Interviewer: What is the target, and where does the binder sit?

Designer: It is a sulfotransferase from Brassica. The site is mostly helical, mixing hydrophobic patches with charged side chains, and the binder is a 69-residue, four-helix minibinder. All structures and binding effects here are computed, not measured.

Interviewer: The target sequence is: MDTPQQQQDRISPEAKWWVDGQRIRHKGFWFRPEFITASEAIRAHYTPLPSDIILASFPKTGTTWLKALTSSILRHSSTIHDNHDHLDNLNPHEVVPFLEIELFGENASKDITKISCPRVFNTHLPLSFLPDTVTTSGSKLIYITRHPADTFVSLWHLYKNKFGTEITIRQAFDDFCKGLVPAGPYFDHVLEFWDARDRDRVLFLTYEDLKEKPEENVKRIADFLGCKTTVEKVVKECSFENMKNTSKEREGVHWSGTKYDMFFRKGVVGDWKNHLTQEMMKELENIADLKWSESGLDLSVFNNNAS

The starting binder is: MKEALKKIMKVVKLRIKNPENYSKDEIEDAKYALEEAEELEKEGDYFVGYFFILMTLDDEDVLYEASKL

Modelled complex:
Amino acid sequence: MDTPQQQQDRISPEAKWWVDGQRIRHKGFWFRPEFITASEAIRAHYTPLPSDIILASFPKTGTTWLKALTSSILRHSSTIHDNHDHLDNLNPHEVVPFLEIELFGENASKDITKISCPRVFNTHLPLSFLPDTVTTSGSKLIYITRHPADTFVSLWHLYKNKFGTEITIRQAFDDFCKGLVPAGPYFDHVLEFWDARDRDRVLFLTYEDLKEKPEENVKRIADFLGCKTTVEKVVKECSFENMKNTSKEREGVHWSGTKYDMFFRKGVVGDWKNHLTQEMMKELENIADLKWSESGLDLSVFNNNAS
Amino acid sequence: MKEALKKIMKVVKLRIKNPENYSKDEIEDAKYALEEAEELEKEGDYFVGYFFILMTLDDEDVLYEASKL
């Protein structure tokens, strides 16, 4: 149904708990008004080039890691197409701008026409907010996601600290389940990209796979991008955890007694077990069953063992 | 990467100087991230320094604030 020109726009007072200011529901997803305006500009004015690379994600699902890996691959590689000169002669993939902030946002600070090819962009927008040509123009889209329990816990840690202690973890969890979070609902966001994964220009990744099998998945990314690269060099360069372990030995600081415990907790698969009850986990399982069952997606996609 | 690192380090320094909108843990993370990034910058490891800050703070508002600089 919906309609073409206008999705149901509602202002929800509950959305104010997650950020300063207002959230609007647009085409089924919750965003700040400025990101809705940016998404309209993107649909009207962004013309994907065949060489464009779009890194898409729901917040807190491995975005920064994917940006680092992609940048490292491009910096250390030659293209399968005979080492194209501007790939070899450029260092411009140091910063991967957000489509909805730096390029088409209210405070746009970068001119998209001045970015050297291949252009690499990042977005938290769902696929339905992007131009239809993103999947048909030869451009490449890489989506990363993460188990919803760990995603929620990461969001909770971020927002708990910004709003003080007046919101309980149970209230935040209920909001997550209702989709009242930035870029939410999480499950709908993932589903849009899951349903697109059969298109030749979409690569679907999980944070958990990347963490468990980094060399294999760096190779998958490089192959998808048409790049030959030294996989081991990319993995090592982007493995901040190994660098911290080396520094820890030099400093003599014990693993459990410092700020390092805080950093180590961030990005750990399964951290949700320290914060969520089994009842909460079952609630997430029920939502996944409800929303994903017709598409062949289920939570086992995050555990690598089976299905 | 050198200029990108300088911009996000400036944002981190501003957070440390104006801590009222951040928890003690967030400021402690910012100080830690900044200290490590300064050492990486001295060694010429701008790529690692940049992403170390972003991974440690795990808060994309740093990028939003840096885009205004």

Does the binder bind the target better with Ser67Glu?

Designer: Yes, it is predicted to, and this becomes the current lead. On the binder's fourth helix, Ser67 only grazes the target. The longer glutamate hydrogen-bonds to target Ser109 and rests against Glu102, which apparently outweighs having like charges close together.

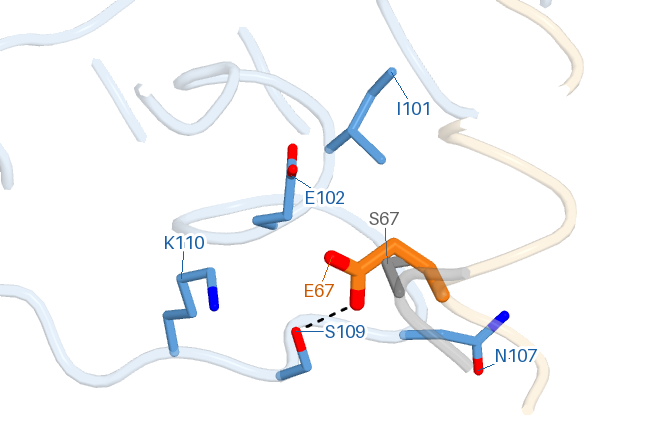
Ser67Glu, with the old side chain gray, the new one orange, and target residues including Glu102 and Ser109 blue. Throughout, dashed lines are the polar contacts of just the one model drawn; some don't hold up in repeat predictions, and the text doesn't count them.

Interviewer: What's the likely effect of Glu26Pro/Leu54Tyr/Glu60Asp/Glu67Gly on that lead?

Designer: Likely a large loss in binding. No reliable pose emerges, so there are no new contacts to read. Proline and glycine may destabilize the binder's helices, and glycine cannot keep the side-chain hydrogen bond to target Ser109, but no edit can be singled out.

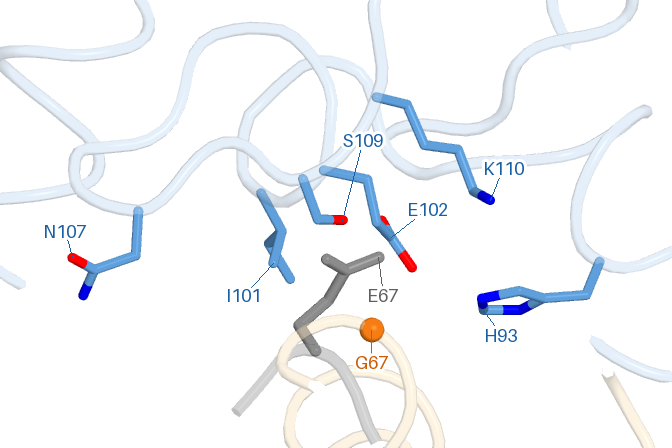
Glu67Gly, with target Ile101, Glu102 and Ser109.

Interviewer: How would you classify Tyr32Phe/Leu63Met/Tyr64Met: affinity-enhancing, affinity-reducing or neutral?

Designer: Strongly affinity-reducing, by prediction. Both methionines lie against target Phe98, while binder residue 32, on the second helix, trades target Phe264 for Trp255, Tyr260 and Phe263. Elsewhere, binder Phe52 leaves target Phe240 and a backbone hydrogen bond to target Lys266 disappears. Those losses may outweigh the new packing.

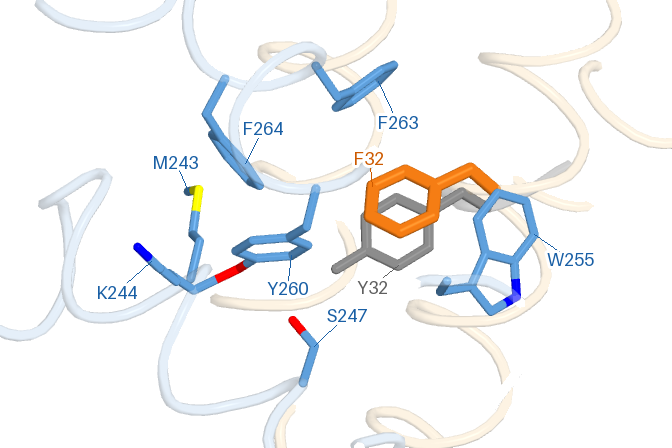
Tyr32Phe, with target Trp255, Tyr260, Phe263 and Phe264.

Interviewer: Should I prioritize Glu28Arg/Phe47Ser/Glu67Gln when choosing binders to make?

Designer: No, predicted binding falls sharply, and the pose is too uncertain to interpret. In the current lead, Phe47 on the third helix nestles among target Ala68, Ser71, Ser72, Arg75, Glu237 and Cys238. A small polar serine probably cannot fill that space, though the other edits may contribute.

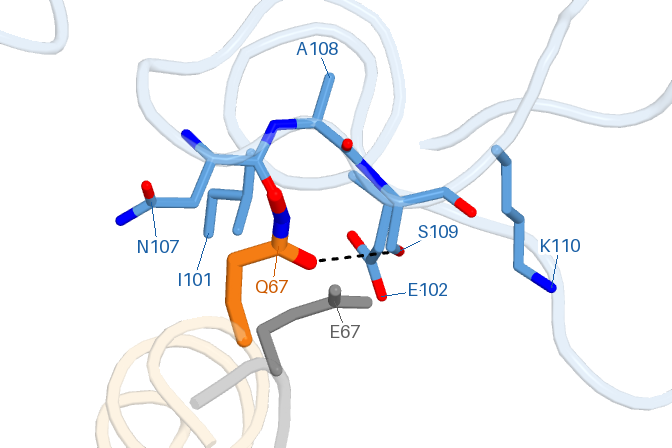
Glu67Gln, with target Glu102, Ser109 and Lys110.

Interviewer: Is binding better with Asn21Ser/Met55Phe/Glu67Asp?

Designer: No, it is predicted to be worse. Binder Phe55 keeps methionine's contacts with target Thr64, Trp65 and Phe240 and adds Ala68 and Met243, while binder Asp67 keeps glutamate's partners. However, the binder's loop residue 21 loses its faint contacts, and the backbone bond to target Lys266 goes. Broader packing at one position does not guarantee a better design.

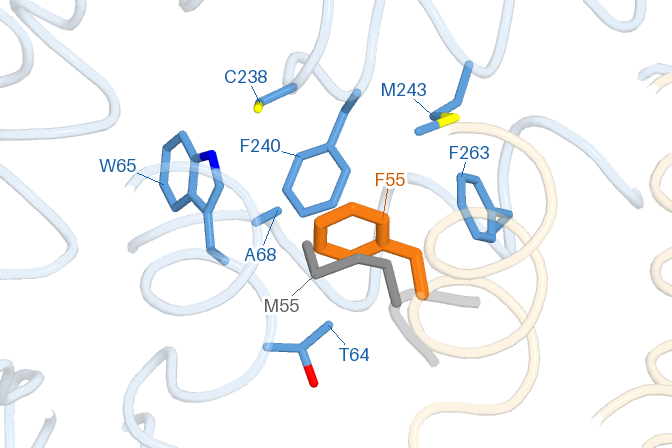
Met55Phe, with target Thr64, Trp65, Ala68, Phe240 and Met243.

Interviewer: What would you expect from Tyr50Trp/Leu54Met/Asp61Leu/Tyr64Asn?

Designer: Likely a large loss in binding. Binder Leu61 gives up a salt bridge to target Lys162 and touches Phe98, binder Asn64 trades target Ile101 for Glu102, and binder Met54 stays on target Thr64. The binder also shifts, with its Trp50 taking over target Ala68 and Ser71 from its own Phe47. The bulkier ring may be displacing a useful neighbor.

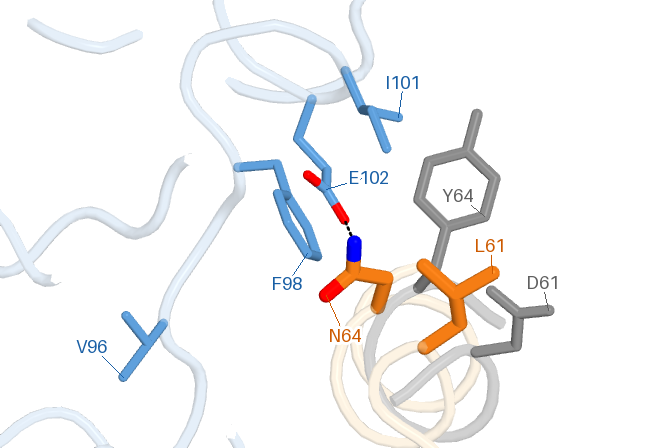
Tyr64Asn and Asp61Leu, with target Phe98, Ile101 and Glu102, and the old binder laid onto the new pose.

Interviewer: Is Asn21Ser/Tyr32Phe/Glu60Asp affinity-enhancing, affinity-reducing or neutral?

Designer: Affinity-reducing, as modelled. Binder Asp60 preserves the packing against target Phe98 and the hydrogen bond to His124, and binder residue 21 stays peripheral. Binder Phe32 leaves target Phe264 for Trp255 and Lys259, while binder Phe52 and Leu57 lose target Phe240 and Lys266, respectively. That rearrangement is a plausible cause.

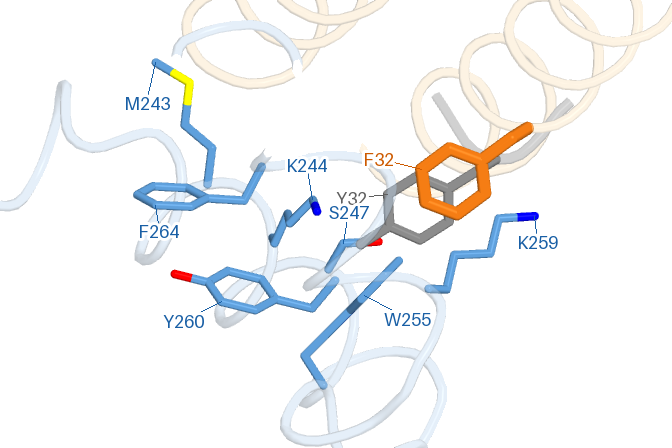
Tyr32Phe, with target Trp255, Lys259 and Phe264.

Interviewer: Should Phe52Leu be a priority?

Designer: No, predicted binding falls. On the binder's third helix, Phe52 fits against target Phe240, Met243 and Phe264. Leucine only brushes Met243, and binder Val48 loses that same partner. This hydrophobic patch seems to need the reach and flat face of a ring.

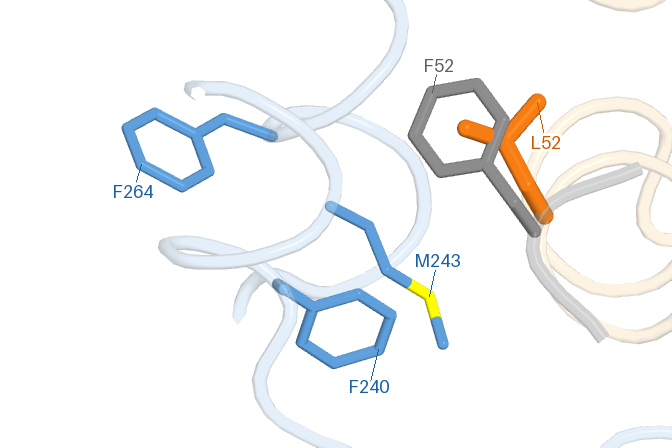
Phe52Leu, with target Phe240, Met243 and Phe264.

Interviewer: Does Asp29Thr/Phe51Val/Glu67Asp improve binding?

Designer: No, the prediction is far worse. Binder Thr29 loses the salt bridge to target Lys266. Shrinking binder Phe51 gives up target Thr64, Lys67 and Phe240, leaving valine against Ala68 and Met243, and the pose moves. Binder Asp67 gains a salt bridge to target Lys110, apparently too little compensation.

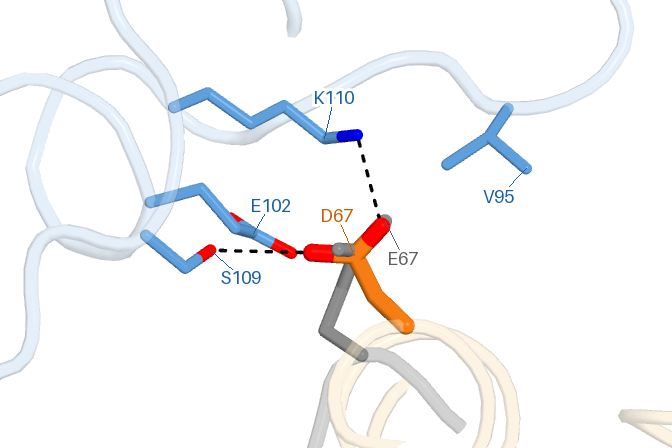
Glu67Asp, with target Glu102, Ser109 and Lys110, and the old binder laid onto the new pose.

Interviewer: What's the likely effect of Asp29Leu/Met55Trp/Leu63Ile/Glu67Arg?

Designer: Likely a loss in binding. Binder Trp55 adds target Met243, and binder Ile63 settles against target Phe98. Binder Arg67 exchanges its old partners for target Ile101 and the backbone of Glu106. The cost may come from binder Leu29 forfeiting the salt bridge, or binder Phe52 slipping off target Phe240, but this trial cannot separate them.

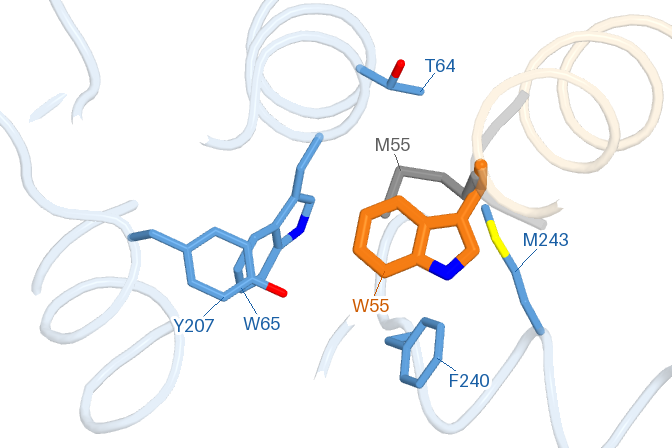
Met55Trp, with target Thr64, Trp65, Phe240 and Met243.

Interviewer: How would you classify Tyr32Phe alone?

Designer: Affinity-reducing, by prediction. Without its hydroxyl, the ring moves from target Phe264 to Lys259 and Phe263. Binder Val48 and Phe52 also lose target Met243 and Phe240, respectively. The tyrosine shows no hydrogen bond to the target, so its advantage may lie in positioning the surrounding packing.

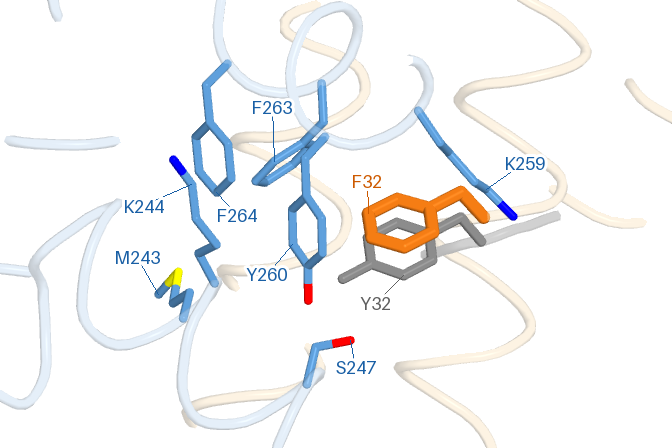
Tyr32Phe, with target Lys259, Phe263 and Phe264.

Interviewer: Should I prioritize Phe52Met?

Designer: No, binding is expected to fall, so the current lead still carries only Ser67Glu. Methionine holds target Met243 but loses Phe240 and Phe264. Together with leucine, it suggests that hydrophobicity alone cannot replace the aromatic ring.

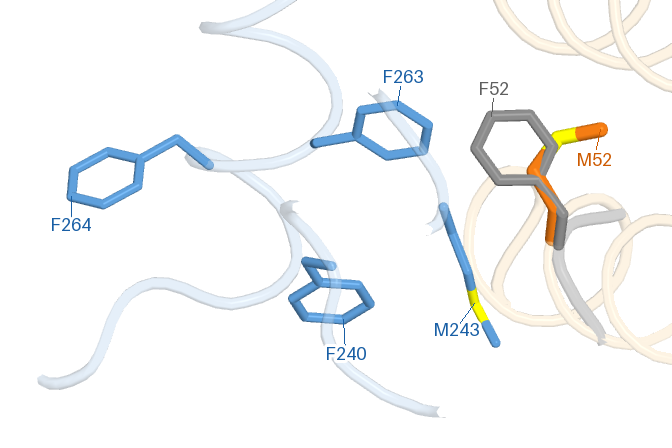
Phe52Met, with target Phe240, Met243 and Phe264.

Interviewer: Does the binder bind better with Tyr32Phe/Met55Glu/Tyr64Met/Glu67Val?

Designer: Yes, predicted binding improves, and all four edits enter the current lead. In a shifted pose, binder Val67 meets target Glu102 and Asn107 without charge repulsion, and binder Met64 reaches target Phe35 as well as Ile101. Binder Phe32 moves to target Tyr260, while binder Glu55 keeps target Thr64 and Phe240 but loses Trp65.

Binder Ser23 and Asp29 gain hydrogen bonds to target Asn161, although Asp29 loses target Lys266 and binder Phe52 loses target Phe240. Since Tyr32Phe alone is unfavorable, the other edits or the new pose presumably offset it.

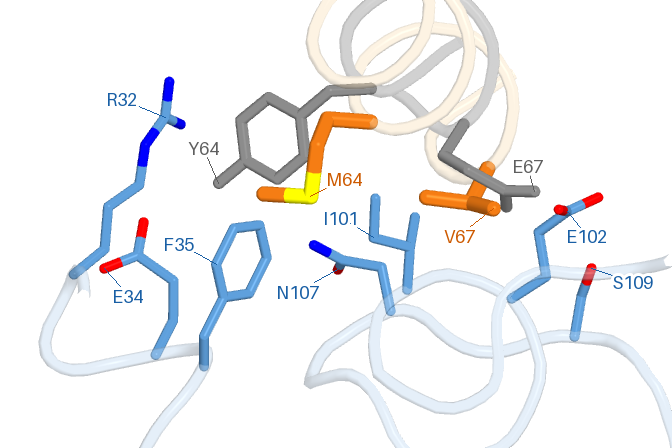
Glu67Val and Tyr64Met, with target Phe35, Ile101, Glu102 and Asn107.

Interviewer: What's the likely effect of adding Lys7Tyr/Glu35Lys/Glu39Lys?

Designer: Likely a gain in binding, and all three are carried forward. On the binder's first helix, Lys7 hardly reaches target Ser109, whereas tyrosine lies against Pro92 and His93. Binder Glu39 only skims target Arg250, while lysine there forms a salt bridge with Glu251. Binder residue 35 has no stable contact either way. Salt bridges to target Arg250 and Arg32 are lost elsewhere, but the new contacts seem to outweigh them.

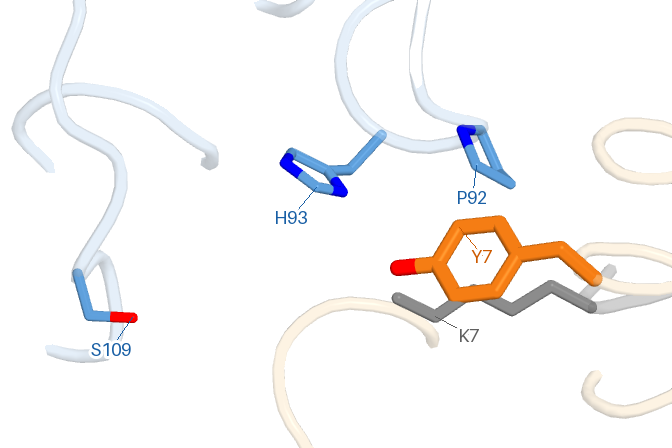
Lys7Tyr, with target Pro92, His93 and Ser109.

Interviewer: Which design is best overall?

Designer: That one, which is predicted to bind far better than the start and has a confidently modelled interface. It carries Lys7Tyr/Tyr32Phe/Glu35Lys/Glu39Lys/Met55Glu/Tyr64Met/Ser67Val.

Its sequence is: MKEALKYIMKVVKLRIKNPENYSKDEIEDAKFALKEAEKLEKEGDYFVGYFFILETLDDEDVLMEAVKL

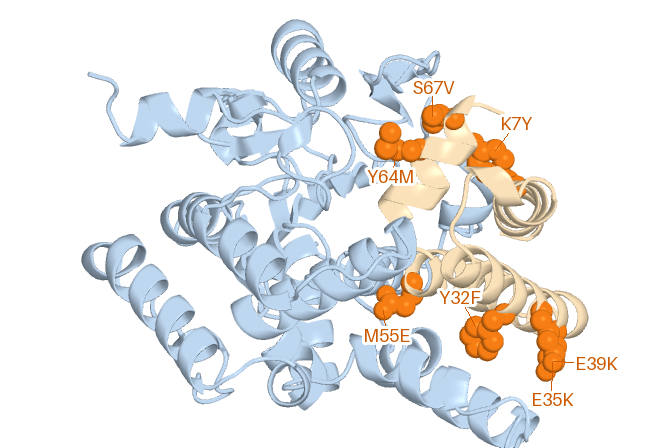
The final complex, with the target pale blue, the binder pale orange, and side chains that differ from the start as orange spheres.

Interviewer: So what does this target want from a binder?

Designer: The predictions favor an aromatic third helix: binder Phe47 and Phe51 against the target helix around Ala68, and binder Phe52 against target Met243 and Phe264. The evidence is cleanest for Phe52, which is edited in isolation.

Around that core, they favor complementary charges, with binder Lys39, Glu43, Asp58, Asp59 and Asp61 facing target Glu251, Arg250, Lys60, Lys67 and Lys162, respectively. A ring at binder position 7 and nonpolar side chains at 64 and 67 extend the packing, though their support comes only from combined edits.

They argue against replacing the core phenylalanines with smaller or more flexible residues, and against making Tyr32Phe alone. More tentatively, they disfavor bulkier rings at binder positions 50 and 55, and proline or glycine within the helices.